# Editing a nanobody against TusB

This design began as a nanobody modelled against the bacterial protein TusB. All structures and binding outcomes described here were predicted by computation, and none was measured.

Target sequence: MLHIVNKSPYERNSLESCLRLAAKGSKVLLIEDAVTAAVRDGAFAAKLGAALQQVEVYALVPDLAARGLKDRVLPGVRLVDYGGFVDLVAESNPVQSWL

Starting nanobody: QVQLVESGGGMVQPGGSLRLSCAASGFTFSPVLMSWVRRAPGKGPEWVSTIYLLYDDTSYADSVKGRFTISRDNAKNTLYLQMNSLKPEDTALYYCTAFTLEPDPGEPGKFLYWGQGTQVTVSS

The two are predicted to dock like this:
Amino acid sequence: MLHIVNKSPYERNSLESCLRLAAKGSKVLLIEDAVTAAVRDGAFAAKLGAALQQVEVYALVPDLAARGLKDRVLPGVRLVDYGGFVDLVAESNPVQSWL
Amino acid sequence: QVQLVESGGGMVQPGGSLRLSCAASGFTFSPVLMSWVRRAPGKGPEWVSTIYLLYDDTSYADSVKGRFTISRDNAKNTLYLQMNSLKPEDTALYYCTAFTLEPDPGEPGKFLYWGQGTQVTVSS
Repeated sequence: MLHIVNKSPYERNSLESCLRLAAKGSKVLLIEDAVTAAVRDGAFAAKLGAALQQVEVYALVPDLAARGLKDRVLPGVRLVDYGGFVDLVAESNPVQSWL
Repeated sequence: QVQLVESGGGMVQPGGSLRLSCAASGFTFSPVLMSWVRRAPGKGPEWVSTIYLLYDDTSYADSVKGRFTISRDNAKNTLYLQMNSLKPEDTALYYCTAFTLEPDPGEPGKFLYWGQGTQVTVSS
């Protein structure tokens, strides 16, 4: 199952709710402002780091780059470009969006 | 009802050009990105190109960089793929896809939409 989150954890509870409800072995894709959750020195880093024990976390590189965050990503978070994004969505069933 | 309808495929000689079109309609929520994906005979799907619709940010697979150009006409809600310097290896069924963050109310749980594809054949 693929979970997609687009809102910052500092604006909405969407990512926190997603991580609480996601089954072990699920995939979580961070896009838009949600990529800020993956910053290694950010306030959400501990929660995301713990989640990496149970789920695969991906962050969209163009959104990281647009925010100047490419070099600050928490270890264990996987980086995807637009092609990787499309592949993840196309390969996954079901997909759930967390707004 | 969401619809993606591709056109512009056909038979062309190596070195030729084609322009694919994808007419998009019926979206309640605008796509975040649109892509071209191709499937060659006997092979799995291969990502070709993506446009991120808010800023027209584009990306291409290495195999098509410099030869293909993705674009969109916002007024016509139509996606294009200009394909130049075509090679036999480009022969495939080309699909238009669109990703939305919210599913269409008539299709709960669906975030990725596919057209039926348009055939491109490059041969001597």

Residues are numbered sequentially along each chain, without an antibody numbering scheme.

In the starting model, the nanobody's framework residue W47 and CDR2 residues T50, Y52, D57 and S59 gathered around target Y82. In CDR1, L33 rested against target F85. CDR3 covered a largely hydrophobic surface, including target I4, V89 and A90, and reached TusB's C-terminal tail. Each round edited the best design so far, called the parent.

## Round 1: Y52F

Binder Y52 hydrogen-bonded to target E32 and leaned on target Y82. With Y52F, the predicted binding outlook was strongly negative. The variant could not be placed confidently. Phenylalanine lacks only tyrosine's hydroxyl, which suggested that a polar tip mattered beside this acidic part of TusB.

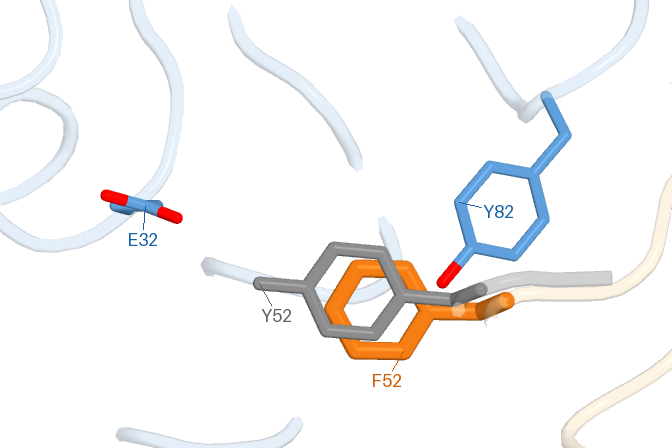
Y52F is shown with the old side chain in gray, the new one in orange, and target E32 and Y82 in blue. In every panel, a dashed line is a polar contact in that particular model; the description keeps to bonds found in a majority of the models.

## Round 2: D57W

Binder D57 lay against target Y82 and hydrogen-bonded to it. D57W was predicted to make the nanobody bind far worse. No reliable pose emerged, perhaps because a bulky indole fitted poorly among the side chains already surrounding that tyrosine.

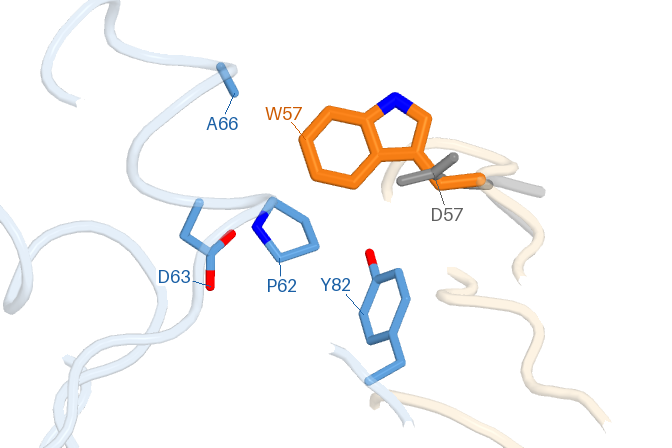
D57W is shown with target P62, D63, A66 and Y82.

## Round 3: Y52I and L101H

Y52I replaced the tyrosine beside target E32 and Y82. L101H changed a CDR3 leucine that touched target N6 and L99 and made a backbone hydrogen bond to target S97. Together they greatly weakened predicted binding, leaving the pose uncertain. Isoleucine also lacks a polar tip, but either edit could have been responsible.

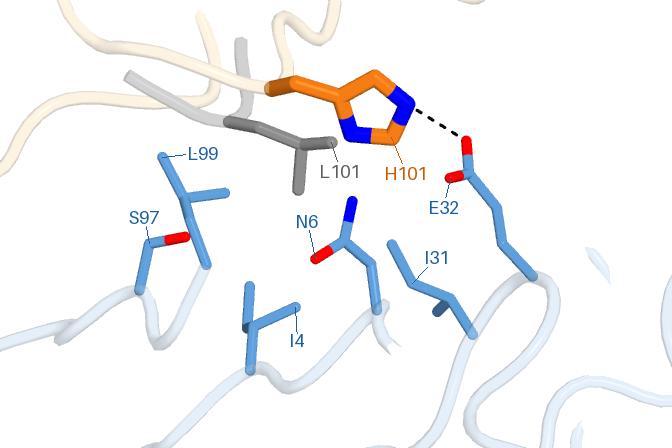
L101H is shown with target I4, N6, I31, E32, S97 and L99.

## Round 4: L101Y and G109I

L101Y put a ring in place of the same leucine, while G109I enlarged a CDR3 residue that grazed target V95. The computed outlook was negative. Added bulk was a plausible cause, though there was no dependable pose to check it against.

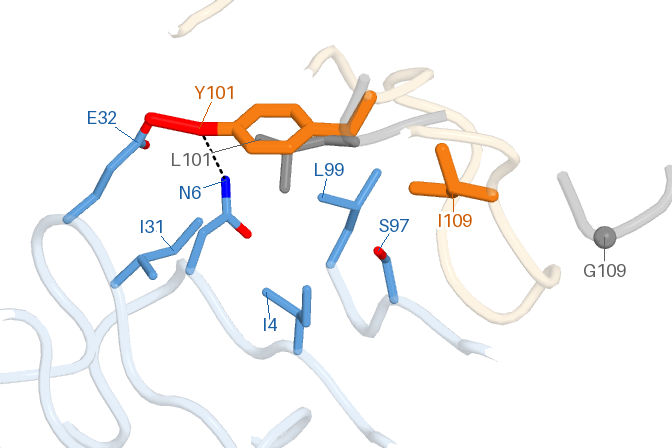
L101Y and G109I are shown with target residues including I4, N6, S97 and L99.

## Round 5: L101W and F111W

Tryptophans replaced binder L101, beside target N6 and L99, and binder F111, which lay along target V95, Q96 and S97. The nanobody was expected to bind worse.

Binder W101 met target I4 and N6, but W111 found no lasting partner. Binder W47 also lost target Y82, and binder E102 lost target L99. The larger rings may have shifted how the nanobody sat.

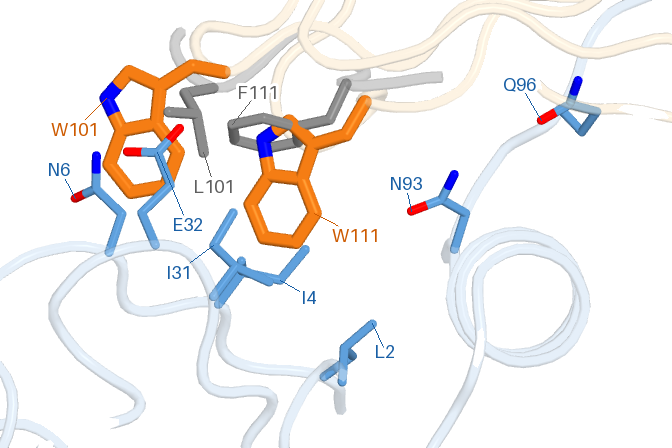
L101W and F111W are shown with target residues including I4, N6 and Q96.

## Round 6: E102G

E102G removed a CDR3 side chain resting on target L99. It had essentially no effect on predicted binding and was not kept. Glycine made no consistent contact, so the glutamate's packing probably contributed little.

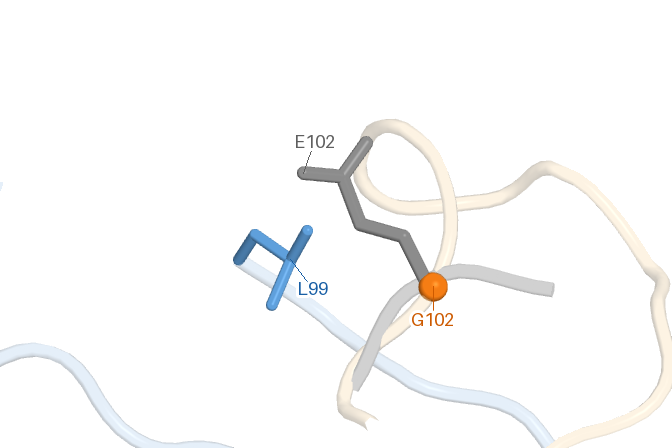
E102G is shown with target L99.

## Round 7: Y52R and D104G

Y52R replaced the tyrosine that engaged target E32 and Y82, while D104G changed a CDR3 residue with no regular target partner. The predicted outlook was positive, and both edits entered the parent.

Binder R52 formed a salt bridge with target D63, and both packed against and hydrogen-bonded to target Y82. Binder L33 also reached that tyrosine, although binder D57 let go of it and binder W47 lost target V86. Binder G104 stayed unengaged. A long, positive side chain plausibly suited this acidic neighborhood, but the round did not separate the edits.

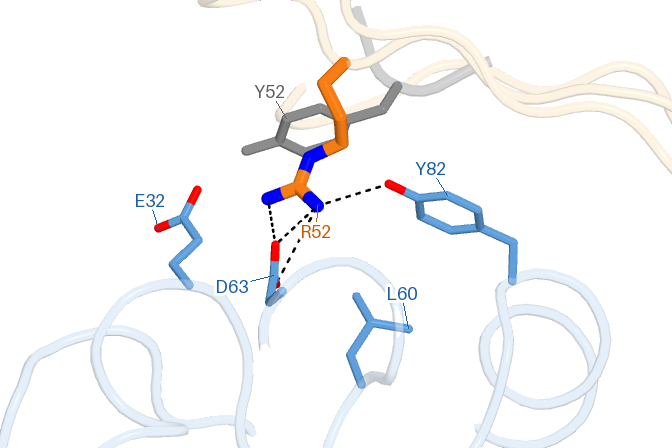
Y52R is shown with target E32, L60, D63 and Y82.

## Round 8: V32P

Binder V32, in CDR1, only brushed target E32. V32P made the nanobody bind worse in the prediction. Proline held no stable contact, and binder E102 slipped off target L99. Its rigid backbone may have disturbed the loop while offering TusB nothing in return.

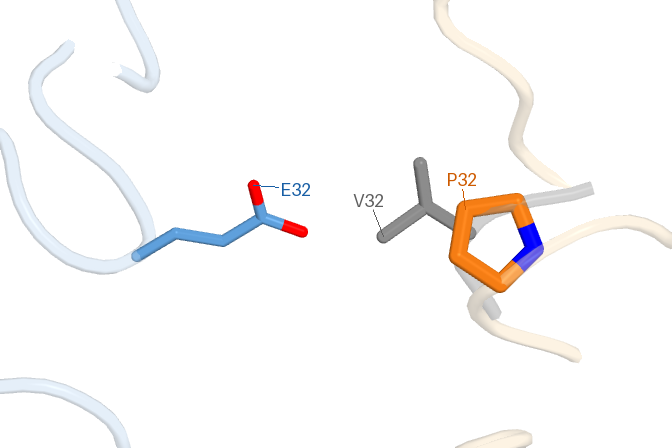
V32P is shown with target E32.

## Round 9: V32Y and F111P

V32Y enlarged that same valine, while F111P removed the ring lying along target V95, Q96 and S97. The pair improved predicted binding and was carried forward.

Binder Y32 settled against target I31, E32 and F85, hydrogen-bonding to the glutamate. Binder P111 kept only target V95. The binder's W47 and D57 recovered the contacts lost in round 7, while its L101 lost target N6 and the bond to S97, and its E102 lost target L99. Tyrosine seemed suited to this mixed patch, offering a ring to the hydrophobic residues and a hydroxyl to the acid, though this round alone could not assign credit.

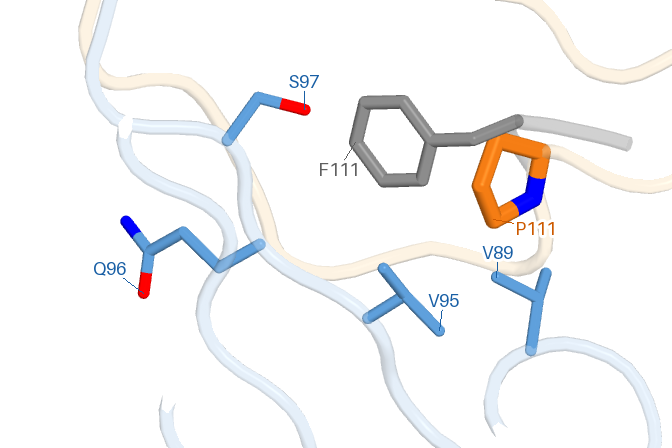
F111P is shown with target V89, V95, Q96 and S97.

## Round 10: R52H and Y55W

Both edits fell in CDR2, where R52 held target D63 and Y82, and Y55 skimmed target E32. The modelled outlook was strongly negative.

Binder H52 scarcely reached target Y82, binder W55 had no persistent contact, and binder Y32 lost its hydrogen bond to target E32. Histidine, shorter and mostly uncharged, probably could not replace the salt bridge, although the tryptophan may also have hurt.

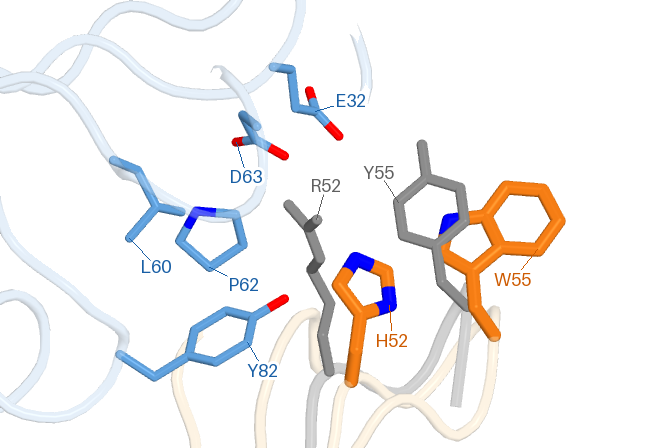
R52H and Y55W are shown with target E32, L60, P62, D63 and Y82.

## Round 11: F99E and L112M

In CDR3, F99 covered target I4, F85 and V89, while L112 touched target V89 and A90. With F99E and L112M, the nanobody was predicted to bind far worse. It had no trustworthy pose. Burying a charge against hydrophobic residues was the likelier problem, but methionine's share was unknown.

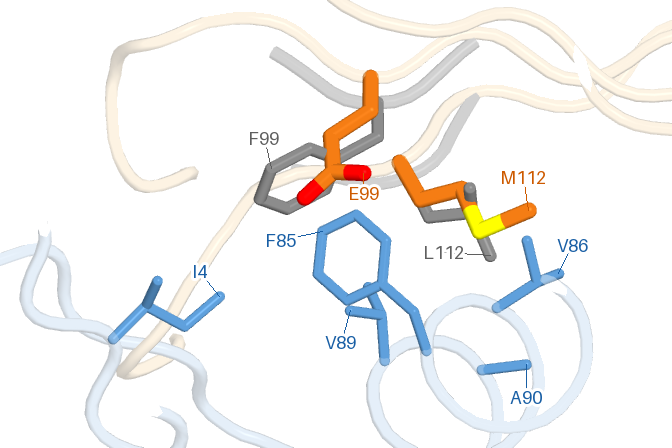
F99E and L112M are laid onto the earlier design's pose, with target I4, F85, V86, V89 and A90.

## Round 12: T50D and L101I

T50D introduced a charge where the binder met target Y82, and L101I reshaped the leucine touching target L99. The pair sharply weakened computed binding. With no convincing pose, contacts could not say whether the charge or the altered branching was to blame.

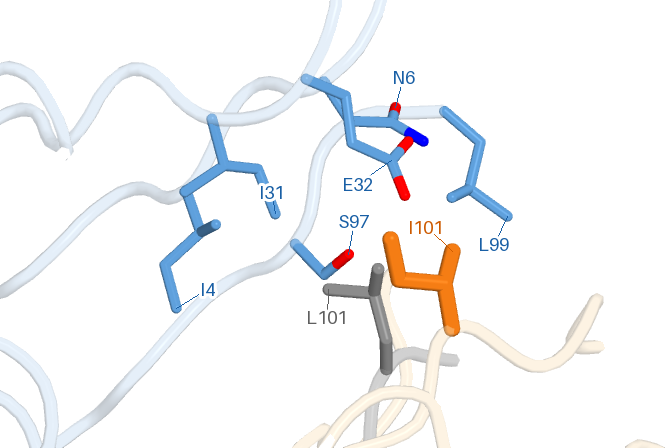
L101I is shown with target I4, N6, I31, E32, S97 and L99.

## Round 13: P108E

In the parent, CDR3 residue P108 sat against target M1, P94 and Q96. The predicted outlook for P108E was positive, and the edit was kept.

The glutamate had no steady partner, and binder G106 lost its backbone hydrogen bond to target Q96. However, binder L101 regained its backbone bond to target S97, and binder E102 returned to target L99. Removing proline may have let the loop settle better along TusB's tail.

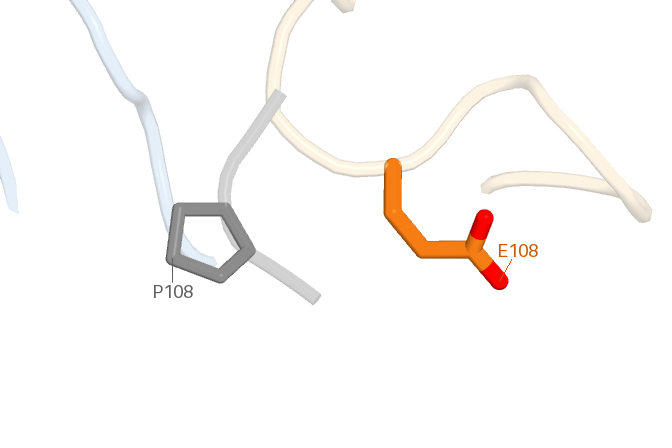
P108E is shown with the old binder laid onto the new pose and no target residue close enough to draw.

## Round 14: Y32V and R52Y

These edits restored starting residues where binder Y32 engaged target I31, E32 and F85, and binder R52 held target D63 and Y82. The nanobody was expected to bind far worse.

Valine merely grazed target E32. Binder Y52 still touched target Y82 but offered target D63 a hydrogen bond instead of a salt bridge. Binder L33 lost target Y82 and binder Y55 lost target E32, while binder L101 gained target N6. Reduced packing and the missing charge probably both counted.

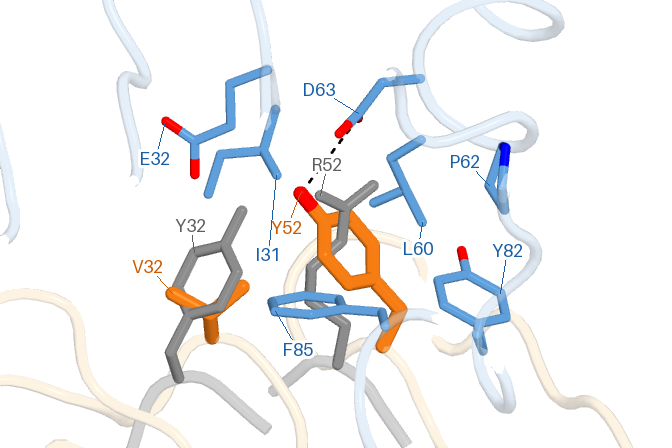
Y32V and R52Y are shown with target residues including I31, E32, D63, Y82 and F85.

## Round 15: Y32V

Y32V alone removed the ring from target I31, E32 and F85. It weakened predicted binding.

Valine again made only glancing contact. Binder R52 gained a salt bridge to target E32 and binder L101 reached target N6, but binder Y55 lost target E32 and binder W47 lost target V86. This isolated the benefit of binder Y32, and the steeper drop in round 14 suggested that R52 helped too.

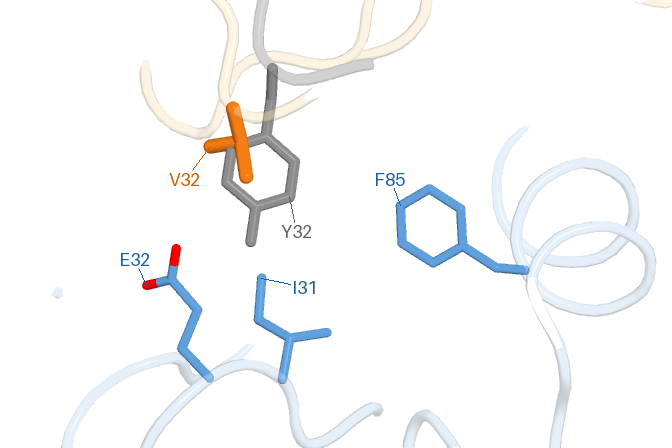
Y32V is shown with target I31, E32 and F85.

## Round 16: Y55N

In this parent, binder Y55 pressed against target E32 and hydrogen-bonded to it. The computed outlook for Y55N was positive, and it joined the parent. Asparagine made no sustained contact and nothing was gained elsewhere, so the contacts did not explain the improvement.

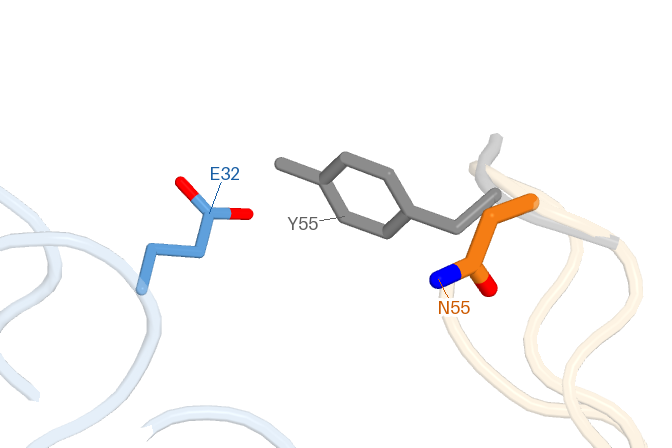
Y55N is shown with target E32.

## Round 17: L33V and L101W

L33V shortened the leucine against target Y82 and F85. L101W enlarged the one that now touched target I31 and L99 and bonded through its backbone to target S97. The nanobody was predicted to bind far worse, and its placement was uncertain. A gap at one site or crowding at the other could have been responsible.

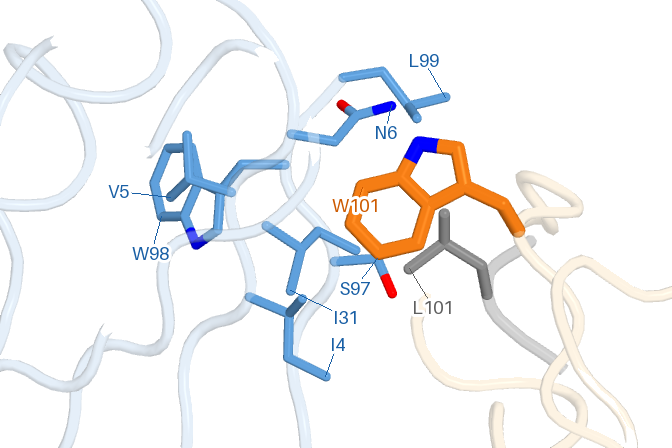
L101W is shown with target residues including I4, N6, I31, S97 and L99.

## What the predictions favor against TusB

The best design came from round 16 and carried V32Y, Y52R, Y55N, D104G, P108E and F111P. Its interface was confidently modelled, and its predicted binding was far better than the starting nanobody's.

Final sequence: QVQLVESGGGMVQPGGSLRLSCAASGFTFSPYLMSWVRRAPGKGPEWVSTIRLLNDDTSYADSVKGRFTISRDNAKNTLYLQMNSLKPEDTALYYCTAFTLEPGPGEEGKPLYWGQGTQVTVSS

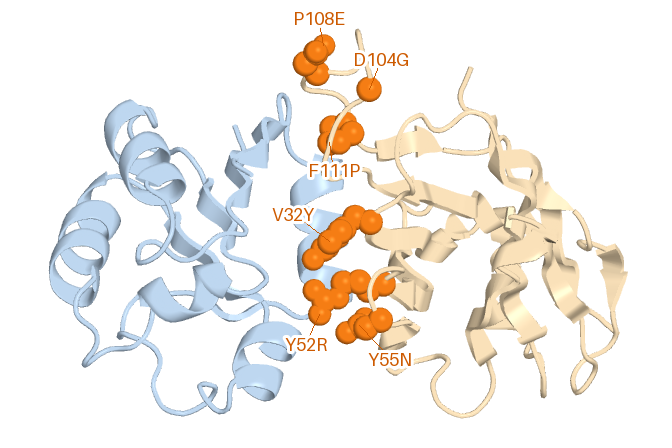
The final complex shows TusB in pale blue and the nanobody in pale orange, with side chains that differ from the start as orange spheres.

The predictions favor surrounding target Y82 with binder L33, W47, T50, R52, D57 and S59. Binder position 52 did best with arginine, long and positive enough to pair with target D63. Binder position 32 did best with tyrosine, which covered target I31 and F85 while hydrogen-bonding to target E32.

In CDR3, they favor hydrophobic F99 and L112 around target V89, and leucine at 101 beside target I31 and L99. Backbone hydrogen bonds joined binder L101 to target S97 and binder G109 to target V95. Direct contacts from binder positions 55, 102 and 108 appeared dispensable.

The predictions argue against phenylalanine at binder position 52, tryptophan at 57, and proline or valine at 32. Acids at binder positions 50 and 99 and replacements for L101 also look risky, though those were tried only alongside other edits.